User: A phenylalanine sits in a loop beside a mostly helical site on the anti-anti-sigma factor from Micromonospora. What does a minibinder need to fit this surface?

Target: MLSPLLTIEVDRLDAGSARLRLAGELDFDTAPELVEAAADLRRDGHQELWLDFAGVTLCDSSGLSALVVIHRSGTGGVHVTGMNPQVRQLLDRTGLAELLPAPPRSAATDARDVG

Starting binder: NEDIIRFFAIMYALQRNFRKGDFEGLRIALEKLREFIRDYGSEEAEEELEKLFEFAEEMENGEFTEEEEEARKEEYADNYHKLERIIFEILDNQ

Backbone model:
């Protein structure tokens, strides 16, 4: 009541991209809100997503699961900014850092050499 | 890498179906987790997974008061976190 567990502020930057500014805790109880917000934006055509983690005070394995689902669910990139060192370390230890903060290019274009 | 991504995706499906009260969906996601765990041959992980299956089947087939349902959900959450720890340890040792 005095402080919501997670707030998500949406800024539609242009026809194909949006920014989600997060504040609070990203965990089992709140992760679905992020996944649904991202899915709604992508359904509306905003395939390129910028997730601003500057206000995220806690992120656990449920939060990482949400990022993985968002990363896999669309055609555009997912760009995570503002991670604190503990969240960055969690991504590094789990092996997700290489997949989530990277833009969705280069390796995919190499695969297109066949076509 | 692909295993860790697949693991997190399966675990999210468990979380979503549990929250929605979609126990048929939960059982389906648990089957994918069983397939994932089978590749590592961990008897401990398989035993803990079966407790989660029992929950899904009981909730799918039973009628419970709100109090009984909440008690079962708390037990599921404890078992879920224990299984998660076991799987993280397995993946860490790869």

Advisor: We can follow swaps in the binder and the target residues they touch, comparing each trial with the template, the best design so far. The complexes are computer models, and every outcome is a prediction rather than a measurement.

User: What consequence do lysine in place of Phe8, alanine in place of Gln15, proline in place of Phe18 and tyrosine in place of Glu84 have for binding? Phe8 covers target Leu64, Val68 and Leu96, Gln15 and Phe18 touch Phe28, and Glu84 hydrogen-bonds to Ser61.

Advisor: Predicted binding becomes much weaker, with no reliable placement of the binder. A charge on a greasy patch and a proline within a helix are both plausible causes.

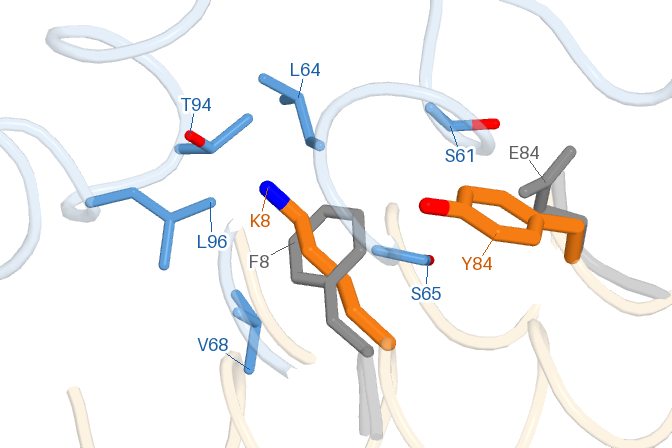
Lysine in place of Phe8 and tyrosine in place of Glu84, overlaid on the template's pose near target Ser61 and Leu64, with old side chains gray, new ones orange and target residues blue. Throughout, dashed lines are the polar contacts of just the one model drawn; the text follows the consensus of the predictions, so the two can differ.

User: Would tyrosine in place of Ile4, asparagine in place of both Phe8 and Glu84, and tryptophan in place of Arg19 hurt binding? Ile4 touches target Leu96, and Arg19 forms a salt bridge with Asp29.

Advisor: Yes, they're predicted to hurt. The binder's position is uncertain, but polar Asn8 probably suits the hydrophobic patch poorly.

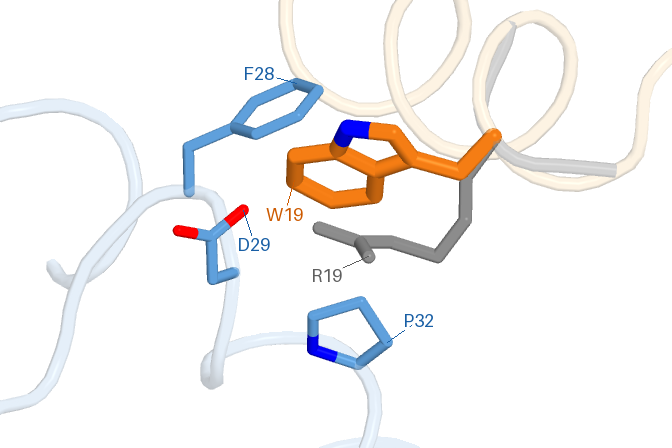
Tryptophan in place of Arg19, overlaid on the template's pose near target Phe28, Asp29 and Pro32.

User: Evaluate leucine in place of Phe8, asparagine in place of Asp22, phenylalanine in place of Tyr40 and aspartate in place of Glu89. Only Phe8 steadily touches the target.

Advisor: Predicted affinity decreases. No dependable complex emerges, so contacts cannot show which swap is responsible.

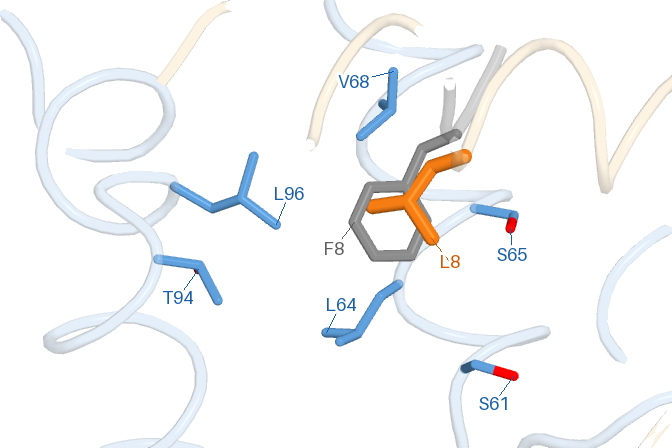
Leucine in place of Phe8, beside target Leu64, Val68 and Leu96.

User: What follows from leucine in place of Phe8, histidine in place of Arg19, valine in place of Ala77 and aspartate in place of Glu84? Ala77 has no steady contact, while Arg19 reaches target Phe28, Asp29 and Pro32.

Advisor: Predicted binding becomes much stronger, making this the template. Binder His19, Val77, Tyr80 and His81 gather around target Phe28, with His19 keeping the hydrogen bond to its backbone. Leu8 covers the hydrophobic patch, and Asp84 still bonds to Ser61. Enclosing Phe28 may outweigh the lost salt bridge, though no single swap can be credited.

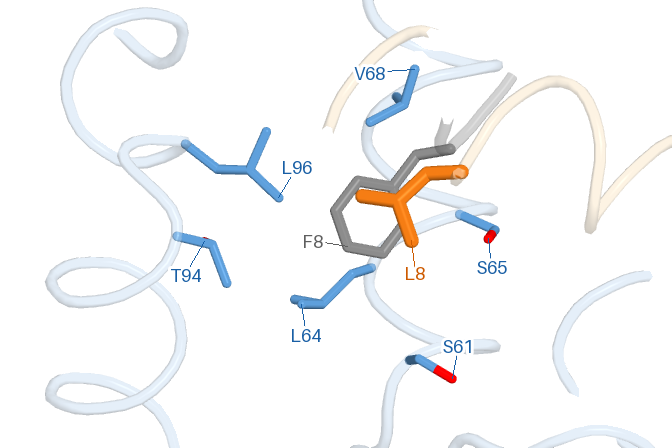
Leucine in place of Phe8, with target Leu64, Ser65 and Val68.

User: Would methionine in place of Asn1, lysine in place of Leu8 and tyrosine in place of Phe88 hurt? Asn1 hydrogen-bonds to target Glu98, and Leu8 and Phe88 both touch Leu64.

Advisor: Yes, they're predicted to hurt badly. Lys8 loses target Leu64 and Leu96, while Tyr88 leaves Leu64 and bonds to Arg93's backbone. Polar groups probably make poor cover for these leucines.

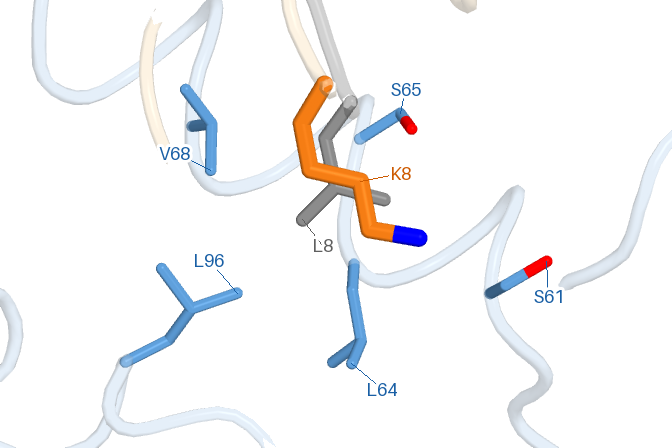
Lysine in place of Leu8, near target Leu64, Val68 and Leu96.

User: Evaluate arginine in place of His19, glutamine in place of His81 and tryptophan in place of Phe88. Both histidines touch target Phe28, and Phe88 meets Ser61, Leu64 and Thr94.

Advisor: Computed affinity decreases sharply. Arg19 touches only target Pro32, Gln81 merely grazes Phe28, and Trp88 bonds to Ser61 but loses Leu64. Unwrapping Phe28 likely contributes.

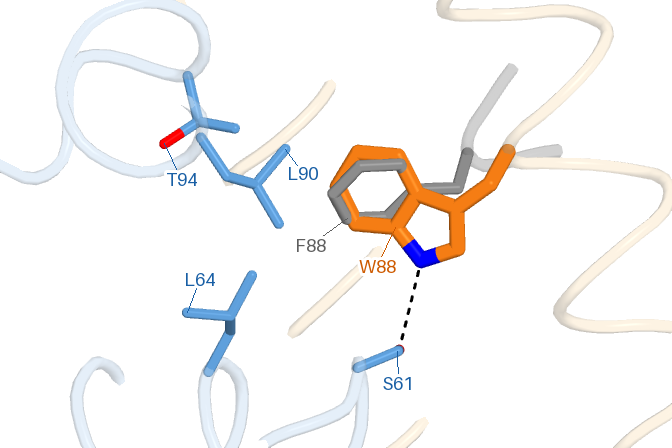
Tryptophan in place of Phe88, near target Ser61, Leu64 and Thr94.

User: What happens with serine in place of Asn1, phenylalanine in place of His81 and threonine in place of Phe88? Their target partners include Glu98, Phe28 and Leu64, respectively.

Advisor: Modelled binding becomes far weaker. The binder finds no convincing position, leaving the cause unresolved.

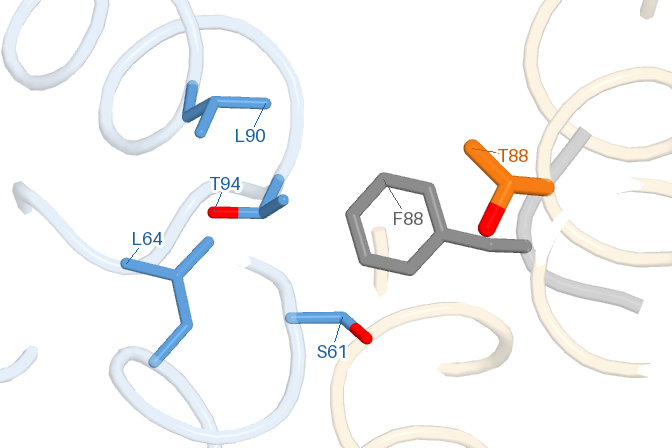
Threonine in place of Phe88, near target Leu64, Leu90 and Thr94.

User: Would valine in place of Ile5, phenylalanine in place of Tyr80 and leucine in place of Phe88 hurt? They currently touch target Leu99, Phe28 and Leu64, respectively.

Advisor: Yes, they're expected to hurt. Phe80 stays against target Phe28, but Val5 and Leu88 hardly reach the surface. Binder Leu8 loses Leu64, and Asp92 loses its salt bridge to Arg93. Together, these losses may loosen the fit.

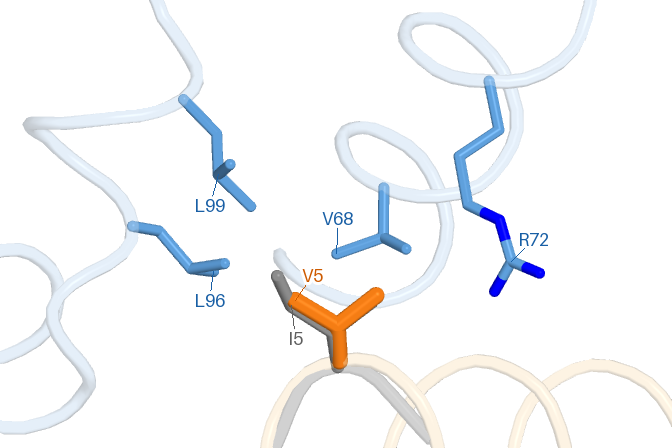
Valine in place of Ile5, near target Arg72, Leu96 and Leu99.

User: Evaluate asparagine in place of Leu8, isoleucine in place of Phe18, valine in place of Tyr80 and glutamine in place of Asp92. Leu8 covers the hydrophobic patch, both rings touch target Phe28, and Asp92 pairs with Arg93.

Advisor: Predicted affinity decreases greatly, and no trustworthy arrangement appears. Plausibly, both hydrophobic regions lose cover at once.

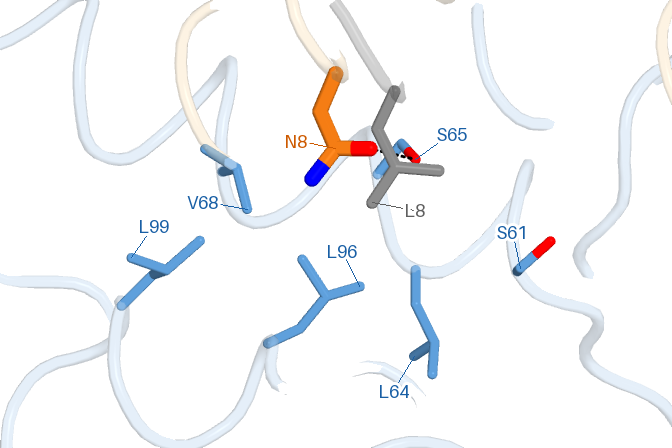
Asparagine in place of Leu8, near target Leu64, Val68 and Leu96.

User: What consequence do serine in place of Asn1 and isoleucine in place of both Gln15 and Phe88 have? Asn1 bonds to target Glu98, Gln15 touches Phe28 and Pro32, and Phe88 reaches Leu64.

Advisor: Predicted binding becomes much stronger, and this becomes the template. Ile15 lies against target Phe28, Pro32 and Ser62, while binder Tyr12 gains Ala31 and His19 gains Pro32. Ser1 and Ile88 only skim the target. A nonpolar residue at 15 probably suits the neighbouring rings, although that swap isn't isolated.

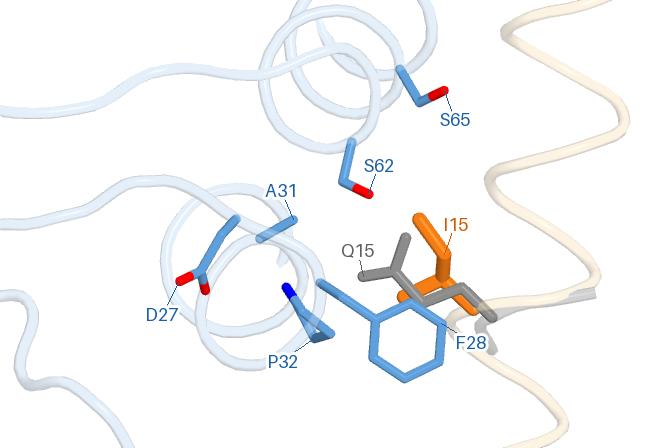
Isoleucine in place of Gln15, beside target Phe28, Pro32 and Ser62.

User: Would threonine in place of Ile5, proline in place of Leu8, glycine in place of Tyr12 and phenylalanine in place of Tyr80 hurt? Ile5 and Leu8 share target Leu96, Tyr12 spans Pro32, Val35 and Val69, and Tyr80 touches Phe28.

Advisor: Yes, severely, by prediction. No credible docking emerges. Proline and glycine likely destabilize the binder's first helix while stripping away packing surface.

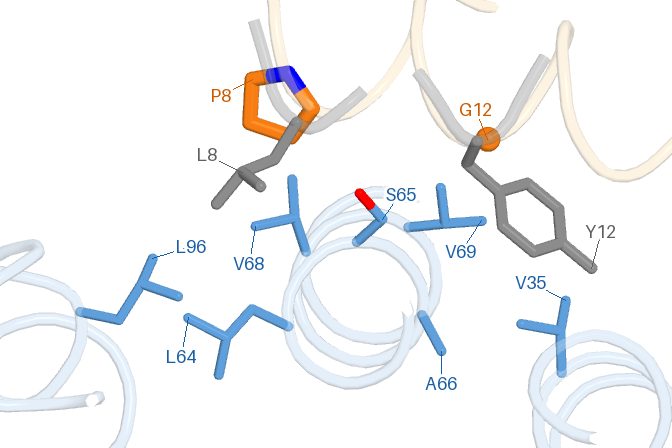
Proline in place of Leu8 and glycine in place of Tyr12, overlaid on the template's pose near target Val35, Val68 and Val69.

User: Evaluate glutamate in place of Arg16, leucine in place of Asp39 and phenylalanine in place of Tyr76. Arg16 pairs with target Glu36, Asp39 has no steady partner, and Tyr76 brushes Phe28.

Advisor: There is no discernible effect on predicted affinity, so the template stays. Glu16 and Leu39 make no lasting contact, and Phe76 still brushes Phe28. The salt bridge seems dispensable, as surface charge pairs often are.

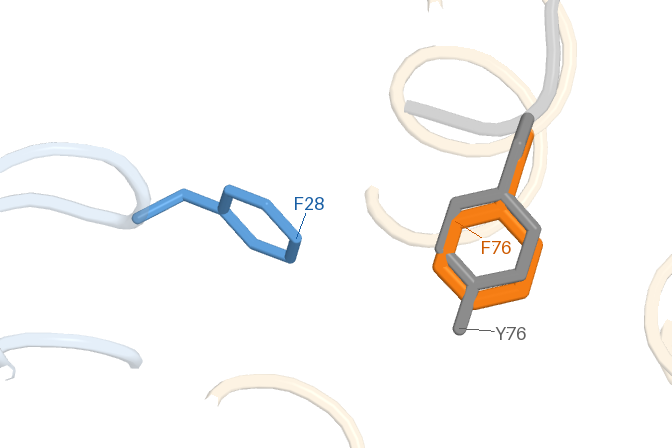
Phenylalanine in place of Tyr76, near target Phe28.

User: What follows from serine in place of Glu50, alanine in place of Glu67 and lysine in place of Tyr80? Only Tyr80 has a steady target partner, Phe28.

Advisor: Computed binding becomes much weaker. Lys80 still touches target Phe28, but binder His81 no longer does. A flexible, charged chain may support this cluster less well than a ring, though the other swaps could matter indirectly.

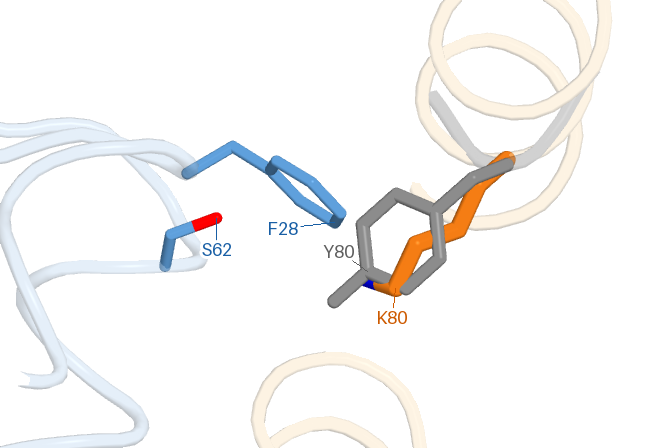
Lysine in place of Tyr80, near target Phe28 and Ser62.

User: Would isoleucine in place of Phe18, glutamine in place of Tyr80 and tyrosine in place of Asp92 hurt? Both old rings touch target Phe28, while Asp92 now only grazes Arg93.

Advisor: Yes, they're predicted to hurt greatly. Tyr92 gains target Gln89 and Leu90, and Gln80 keeps Phe28, but Ile18 scarcely reaches it. Binder Leu8 and His19 also lose their hydrogen bonds. New contacts at the edge apparently cannot offset a disturbed centre.

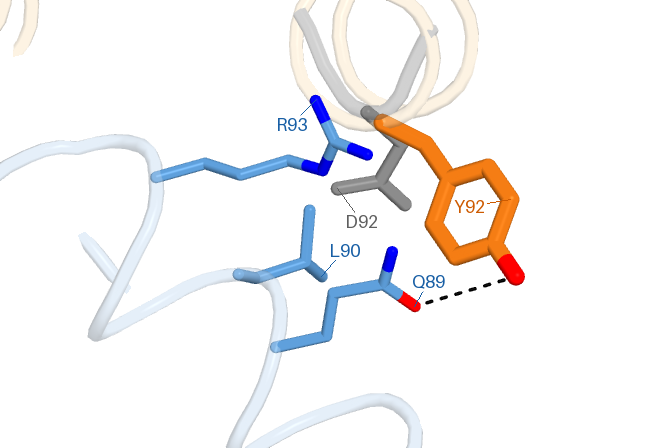
Tyrosine in place of Asp92, near target Gln89, Leu90 and Arg93, with the template overlaid on the new pose.

User: Evaluate tryptophan in place of Ile4, glutamate in place of Ile5 and leucine in place of Phe18. Ile4 touches target Thr94, Ile5 meets Leu96 and Leu99, and Phe18 meets Phe28.

Advisor: Modelled affinity is about the same, and the template stays. Trp4 and Leu18 keep those partners, while Glu5 loses target Leu96 but forms a salt bridge with Arg72, perhaps in compensation.

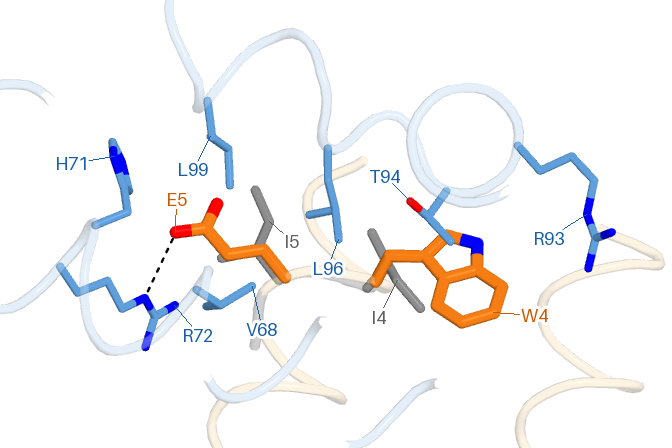
Glutamate in place of Ile5 and tryptophan in place of Ile4, near target Arg72, Thr94 and Leu99.

User: What happens with tryptophan in place of both Ile5 and Tyr12, asparagine in place of Arg16 and leucine in place of Phe18? Their target partners include Leu99, Val35, Glu36 and Phe28, respectively.

Advisor: Predicted binding becomes far weaker. Trp5 adds target Val68 and His71, Trp12 adds Ala66, and Asn16 loses Glu36, so contacts explain little. Since Leu18 and loss of that salt bridge are tolerated elsewhere, the bulky tryptophans are the likelier cause.

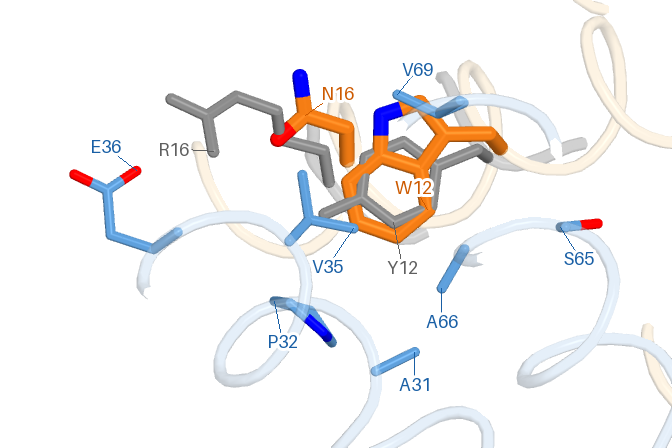
Tryptophan in place of Tyr12 and asparagine in place of Arg16, near target Val35, Glu36 and Val69.

User: Would alanine in place of Leu8, glutamate in place of Arg16, valine in place of Ile88 and lysine in place of Asp92 hurt? Leu8 covers the hydrophobic patch, Arg16 pairs with target Glu36, and the others make glancing contact.

Advisor: Yes, they're predicted to hurt. Val88 gains target Thr94, but Glu16 loses Glu36, and Ala8 loses Leu64 and Leu96. Alanine is probably too short to span the patch.

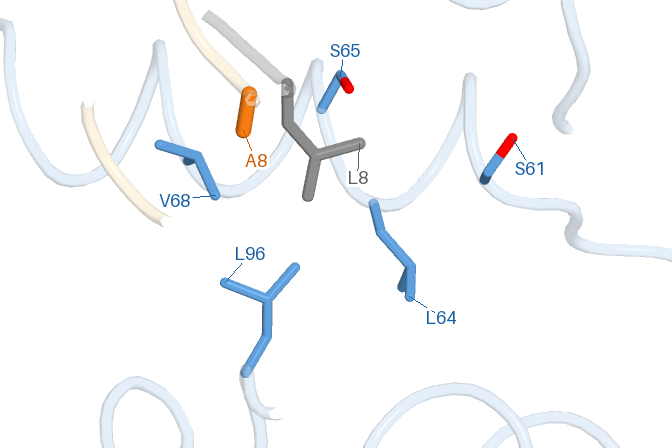
Alanine in place of Leu8, near target Leu64, Val68 and Leu96.

User: Which design is best overall, and what does this target want?

Advisor: The tenth trial's design is predicted to bind far better than the start. It carries Leu8, His19, Val77 and Asp84 from the fourth trial, plus Ser1, Ile15 and Ile88.

Final binder: SEDIIRFLAIMYALIRNFHKGDFEGLRIALEKLREFIRDYGSEEAEEELEKLFEFAEEMENGEFTEEEEEARKEEYVDNYHKLDRIIIEILDNQ

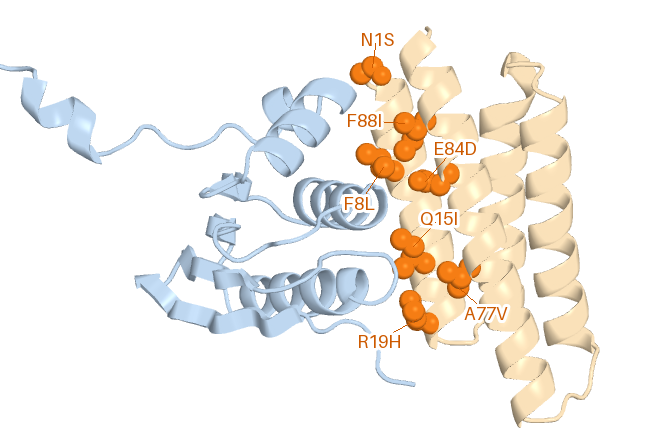
The final complex, with the target pale blue, the binder pale orange and side chains that differ from the start as orange spheres.

The predictions favor enclosing target Phe28 from two binder helices, using nonpolar side chains at 15, 18 and 77 and rings at 19, 80 and 81. They also favor leucine at binder position 8, spanning target Leu64, Val68 and Leu96, and tyrosine at 12, against Val35 and Val69. Binder His19 and Asp84 add hydrogen bonds to the target's Phe28 backbone and Ser61. Binder positions 4, 5 and 16 look more forgiving.

Because the swaps come in groups, these preferences are inferences. On the binder, the predictions argue against proline or glycine in the first helix, polar or tiny residues at 8, paired tryptophans at 5 and 12, and flexible polar replacements for the rings surrounding target Phe28.